# Side-chain recognition between a minibinder and the FMN reductase RutF

Target, FMN reductase (NADH) RutF from Pseudomonadota: MSTSSKLQLKTGSSMPRDNSSSEETLGLNRESFRNAMARLGGAVNVVTTDGPAGRGGFTATAVCSVSDTPPTLLVCLNRSASVYDLVKANGKICVNTLSPGQEDIAAIFGGKTPMTERFAVGTWSESRTGVPVLTNAVINFECSIVHSVEMGTHDVLFCRVLAADVDMTAGGLVYFDRRFHGLAASSPA

Starting binder, 63 residues: MEKKEISDEELEEFLEFMEDLYDFAESVKDPELREKIKQKAKEIARAFRKKYGYGDDFILRWR

Structure prediction before any mutation:
């Protein structure tokens, strides 16, 4: 009980609440949820933007296909992220899915490096719509944001995919168990 | 404008505070008050992102 989850209790707990940590209700708390999500596994992406509000980017694993008709993916973005205003105001992004060997780029875009310094790692070109495109990524999805939904601390951005370039010879990069894991490209049979 | 540095511990405390604030807002039954609290939370998030620069997703990333 008192040790069931520090975090939240205290968790939740530094806020004005009625003193019941009312519902350890289903046994889930932030720590246990984060631990579960860490083992879900996901491709590592760097999401980039440029436009009237300026250039920026962030690392994300919360990217998912939505539909192929029309081609649509979603990206989740924390409203506390320094890139938030840039993404929302520019309304266009590139989702750059990383290959093995690009872990340092993921770390830079997912950490505390000032925005103006992030693009010093990696090699970047410019898309037709003017957003940064990472060279040697497995995939570059050029997108426009067509809808967003607020959920908790994040926005879910629904993004129409306008172009997708794929390196069919690259392996993949996955974040699993809080570590990067490279997936080798398949050899032709 | 230059962003200030923040320790990993302070960052985690802020993110947990934001999560607590949204949980509290969702517990408020009056729709007008609930929306006011959510708008204040957005203002706090905006102030934070102007001051500190971070990439982010809900899986605690690289640490």

The binder began with two helices and a C-terminal loop at the site. Helix 1 presented acidic side chains to target R30 and R34, while helix 2 and the loop lay along target N78 to D85. All structures and effects on binding described here came from computation, not experiment. Each candidate was compared with the baseline, the best design up to that point.

## The helices and their flanking loops

The predicted effect of E19P on binding was detrimental. Binder E19 had formed salt bridges with target R30 and R34, and the candidate found no reliable pose. Proline removed the charge and probably disturbed helix 1 as well.

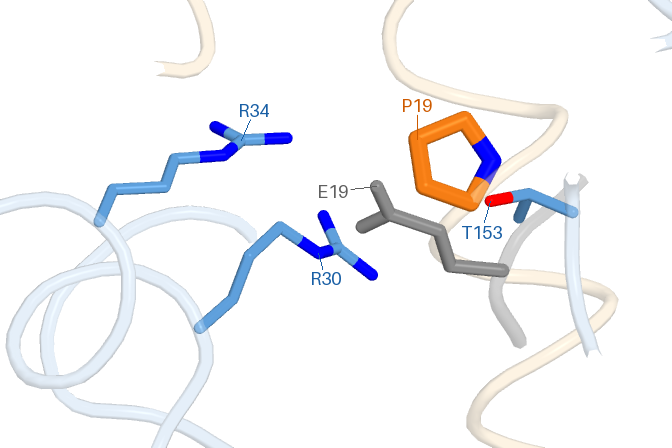
E19P near target R30, R34 and T153, with the old side chain gray, the new one orange and target residues blue. These views use one predicted model apiece and draw its polar contacts as dashes; the text goes by what most predictions agree on, which may be fewer bonds.

A45D+R49K was a probable impairment in the model, with no dependable placement. In helix 2, A45 had rested against target R79, while R49 bonded to the R79 backbone, packed against A81 and Y84, and paired with D85. Lysine kept the charge but offered fewer hydrogen bonds; its effect could not be separated from the aspartate's.

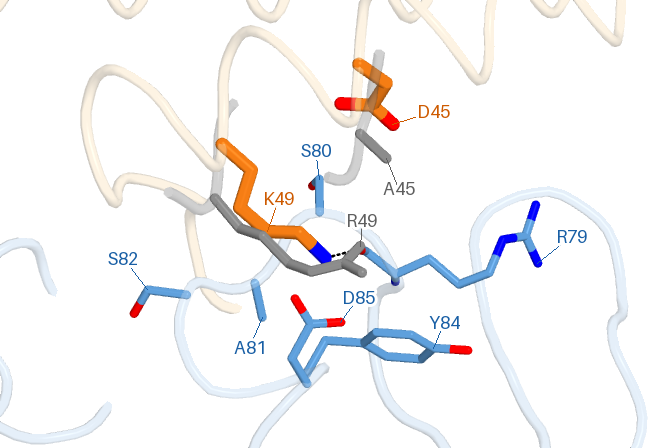
A45D+R49K beside target R79, Y84 and D85.

Taken alone, I6A was predicted to bind less tightly than the baseline, and its pose was uncertain. Binder I6, just before helix 1, had hydrogen-bonded to target K112 through its backbone. Alanine could do likewise, so that contact did not explain the loss.

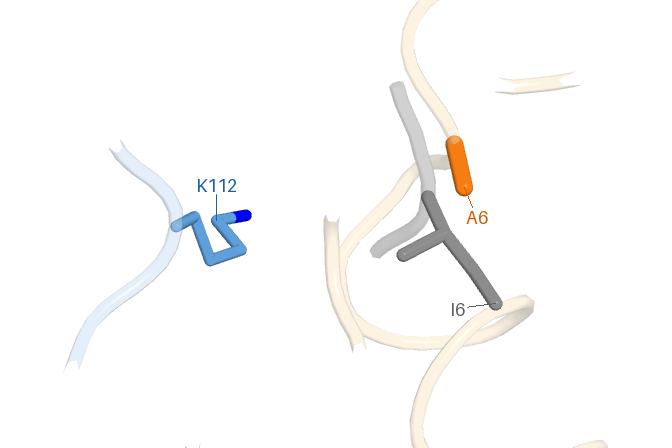
I6A beside target K112.

With E16Y+Y54I, the computed outcome was a decline, and no convincing complex emerged. The tyrosine gave up binder E16's salt bridge to target R34. In the loop, Y54 had packed against target K112 and bonded through its backbone to S82, an arrangement that branched isoleucine may have strained.

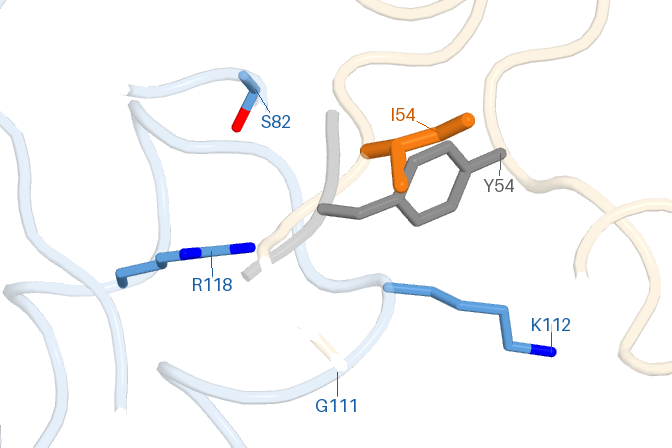
Y54I near target S82, G111 and K112.

Edited by Y54F+D56L+I59L, the binder was expected to bind far less strongly, and it could not be placed reliably. Phenylalanine retained the ring at 54, and I59 had only grazed target T61 and Y175. Leucine at 56 could not reproduce the aspartate's hydrogen bond to target N78, a plausible but unisolated cause.

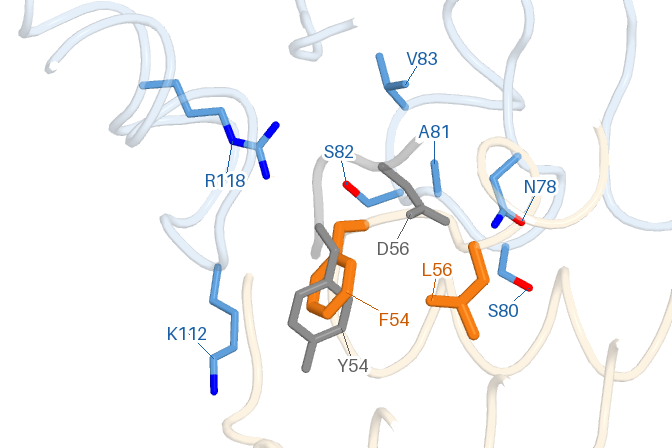
Y54F+D56L laid onto the baseline pose near target N78, S82 and K112.

For L60K, the prediction was a large loss of affinity, without a credible pose. Binder L60 had merely brushed target Y175, too little to explain the result. A charge may have been unwelcome where the loop needed a hydrophobic residue.

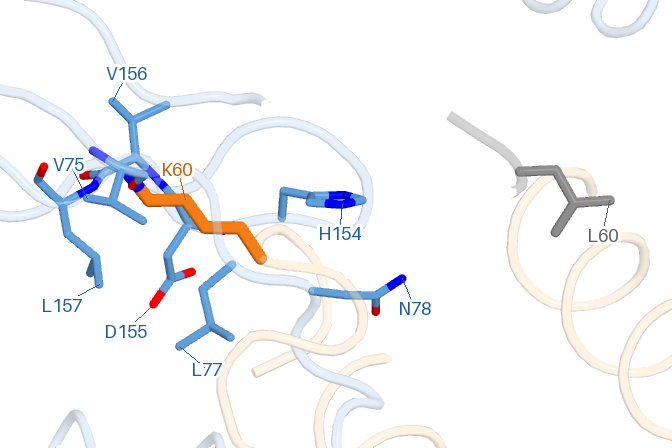
L60K laid onto the baseline pose near target L77, N78 and H154.

## Helix 1 and its neighbors

The modelled effect of E12Q+D20Y was detrimental, leaving the binding mode unresolved. Both substitutions removed acids from helix 1. E12 had scarcely reached target R34, whereas D20 had paired with R30, making the latter the likelier loss.

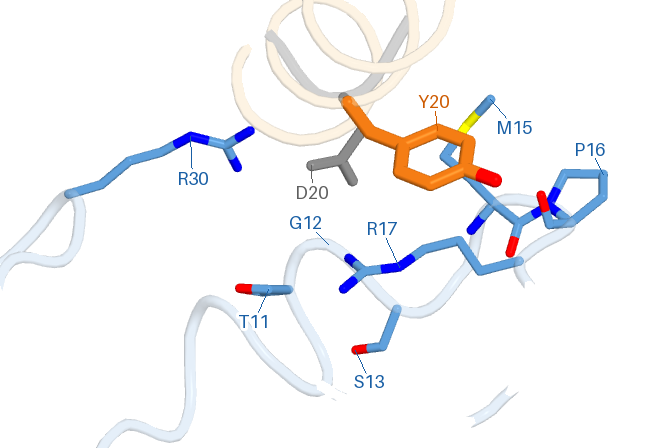
D20Y laid onto the baseline pose near target M15, R17 and R30.

L21E registered as a probable impairment in the calculation, with no settled pose. Binder L21 had made no persistent target contact, so the interface offered no explanation. The leucine may have supported the binder's own fold.

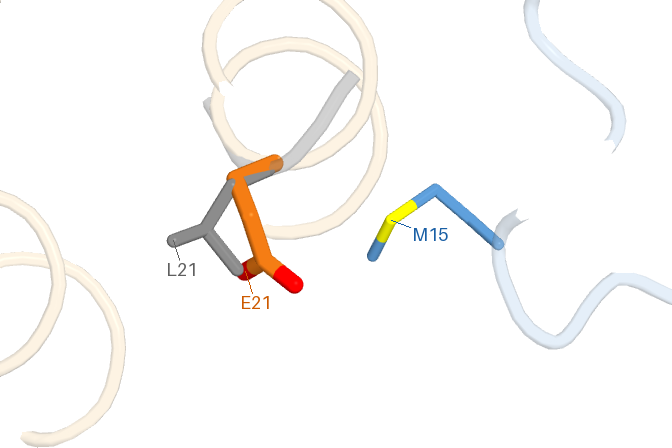
L21E laid onto the baseline pose near target M15.

The L21N+K42Y candidate was predicted to bind less tightly, and its placement was doubtful. Position 21 again turned polar, while tyrosine in helix 2 removed the salt bridge from K42 to target E150. Either could have been responsible.

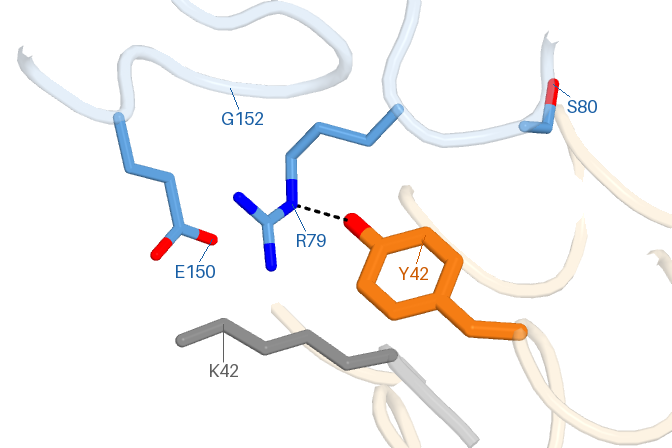
K42Y near target R79, E150 and G152.

## Helix 2 and the target's N78 to D85 segment

A45P+F48I+R49Q brought a computed decline and no trustworthy pose. Proline probably distorted helix 2 where it met target R79, isoleucine replaced the ring that had packed against S80, and neutral glutamine could not form a salt bridge with D85. Their individual costs remained unknown.

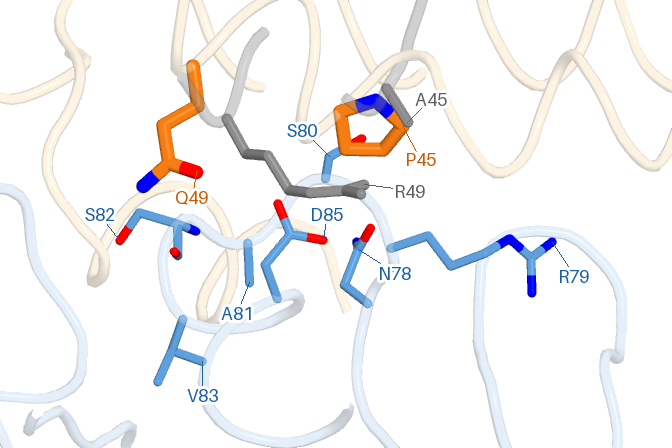
A45P+R49Q laid onto the baseline pose near target R79, S80 and D85.

With F17G+M18G+A45G, the binder was expected to bind far less strongly, and no clear pose was found. F17 had lacked lasting target contacts, M18 had skimmed target S80 and T153, and A45 had lain against R79. Three glycines probably destabilized the helices, beyond the modest packing they removed.

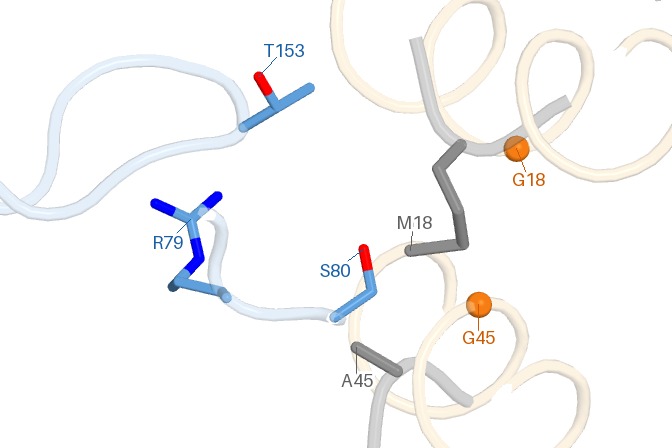
M18G+A45G near target R79, S80 and T153.

For A45Q, the prediction was a large gain of affinity. Where alanine had only packed against target R79, glutamine kept that packing and added hydrogen bonds to R79, S80 and the T153 backbone. Binder K42 also gained packing against target E150, while D56 lost its packing against N78.

Glutamine's helix compatibility, reach and ability to both donate and accept hydrogen bonds apparently suited this polar spot. Aspartate, proline and glycine lacked that combination, though each had been tried only with other substitutions. A45Q entered the baseline.

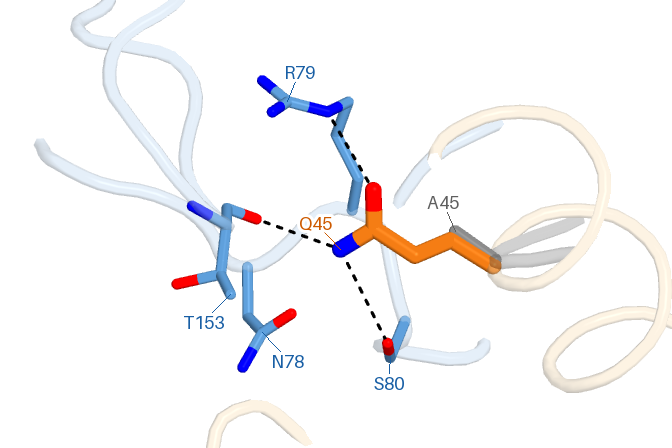
A45Q among target N78, R79, S80 and T153.

The predicted effect of E16D+F17Y+Y54G was favorable. Binder E16 had by then bridged target R30 and R34; D16 kept only R34, and Y17 still made no lasting contact. G54 gave up the backbone bonds to target S82, but the pose shifted: binder G55 bonded to the backbones of S80 and A81, and Q45 reached N78. Packing of binder L11 against target K112, and of R49 against D85, was lost.

Glycine may have allowed a turn unavailable to bulkier residues at 54, although no candidate isolated it. All three substitutions were carried forward.

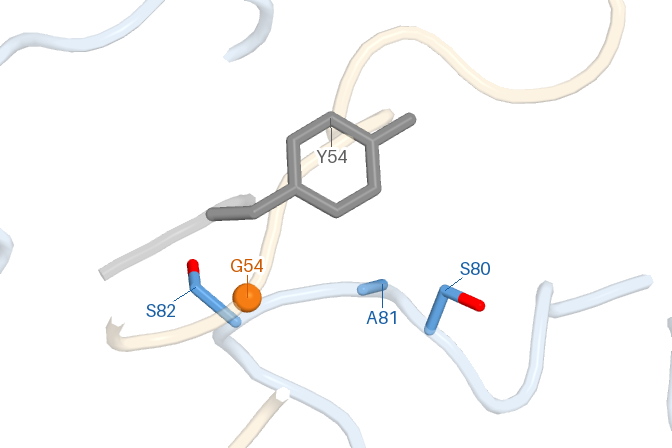
Y54G near target S80, A81 and S82, with the old binder laid onto the new pose.

R49Q+G54R was, by the model, a severe impairment. Q49 merely packed against target S82, forfeiting the D85 salt bridge, the R79 backbone bond and packing against S80 and Y84. R54 lay against target K112. In the shifted pose, binder G55 and F48 lost their contacts with S80, and I6 its bond to K112. New contacts, including a salt bridge from binder R46 to target D85, evidently did not compensate.

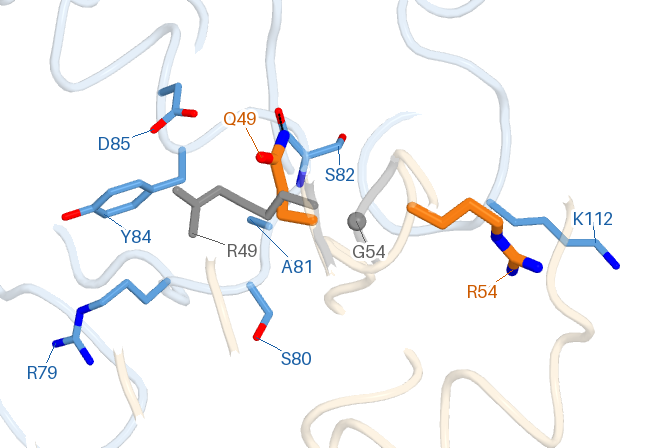
R49Q+G54R near target R79, S82, D85 and K112.

## The target's N-terminal segment

The F24E+K51E candidate was predicted to bind more tightly than the baseline. Binder F24 had packed against target L9, and E24 made no sustained contact. E51, unlike the lysine before it, packed against target L9 and K10, while binder I6, E10 and F14 gained contact with L7. Removing a positive charge near K10 may have helped this segment settle, but neither substitution was tested alone. Both joined the baseline.

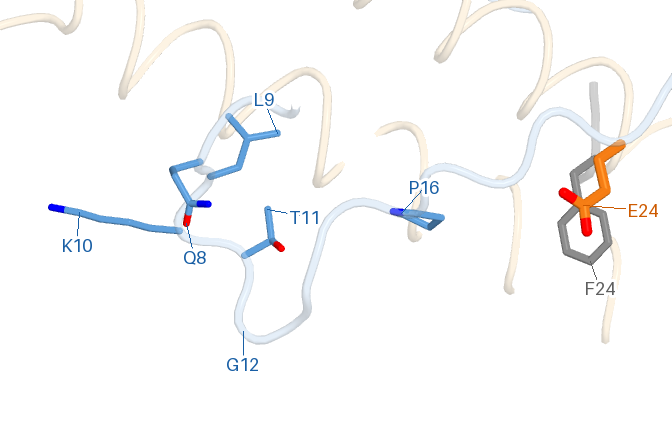
F24E near target Q8, L9 and K10.

## The binder's C-terminal loop

D56H produced a computed decline. Histidine exchanged the hydrogen bond to target N78 for packing against A81 and a bond to the S82 backbone. The pose moved, separating binder Q45 from N78, and I6 and E10 from target L7. Like the earlier leucine candidate, this suggested that a compact hydrogen-bond acceptor suited position 56.

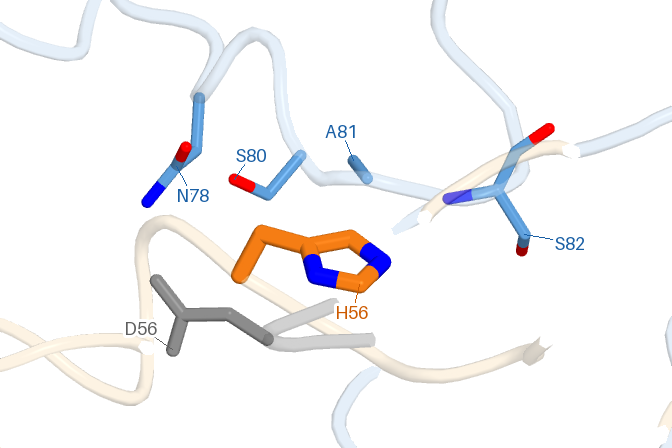
D56H near target N78, A81 and S82.

Edited by E13L+F14V+D57S, the binder was expected to bind far less strongly, and its pose became uncertain. E13 had held no stable contact, and F14 had packed against target L7. D57 had bonded to target T59 and S82, packed against G110 and formed a salt bridge with R118. Serine could not supply that charge, a likely cost, though the smaller valine may also have mattered.

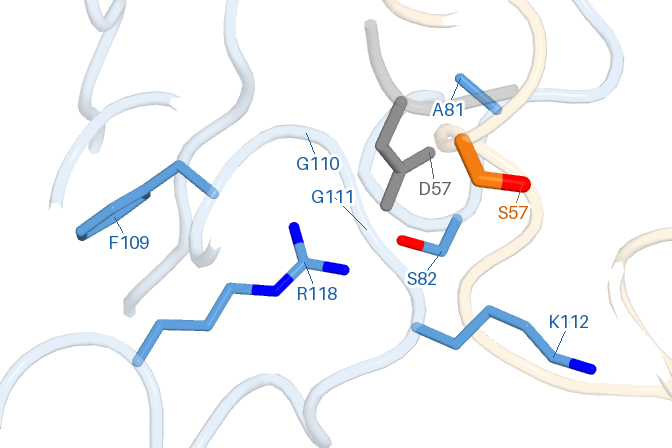
D57S laid onto the baseline pose near target S82, G110 and R118.

## The assembled interface

The best design carried E16D+F17Y+F24E+A45Q+K51E+Y54G. It was predicted to bind far better than the starting binder, with a confidently modelled interface.

Final binder: MEKKEISDEELEEFLDYMEDLYDEAESVKDPELREKIKQKAKEIQRAFRKEYGGGDDFILRWR

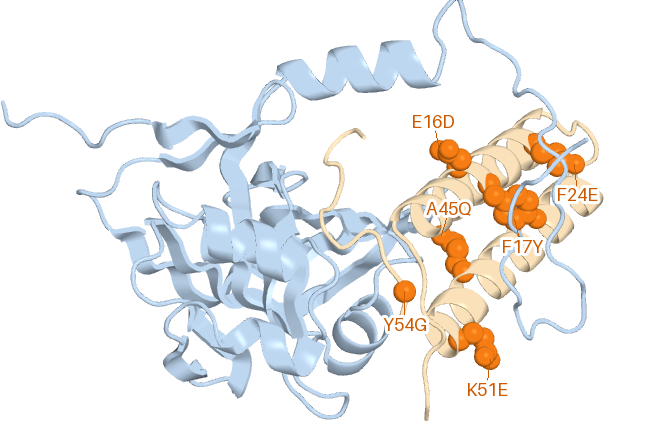
The final complex, with the target pale blue, the binder pale orange and side chains that differ from the start as orange spheres.

The predictions favored a polar center: glutamine at binder position 45, the only gain traced to a single substitution, bonding to target N78, R79, S80 and T153. Around it they favored complementary charges, with binder R49 facing target D85, K42 facing E150, and acids at 19, 20 and 23 facing R30, with E19 also reaching R34.

In the loop, the favored design had glycines at 54 and 55, and aspartates at 56 and 57 for target N78 and R118. Hydrophobic residues followed: binder F58 against target Y175 and F180, I59 against C76 and L77, L60 against A62 and H154, and W62 against F33 and M37, though 58 and 62 were never varied. Binder I6, F14, F48 and Y52 packed against target L7, and E51 against L9 and K10.

The predictions disfavored proline or multiple glycines within the helices, polar residues at 21, lysine at 60 and histidine at 56. Candidates that replaced R49 or neutralized E19, D20, K42 or D57 also fared worse, although most of that evidence came from combined substitutions.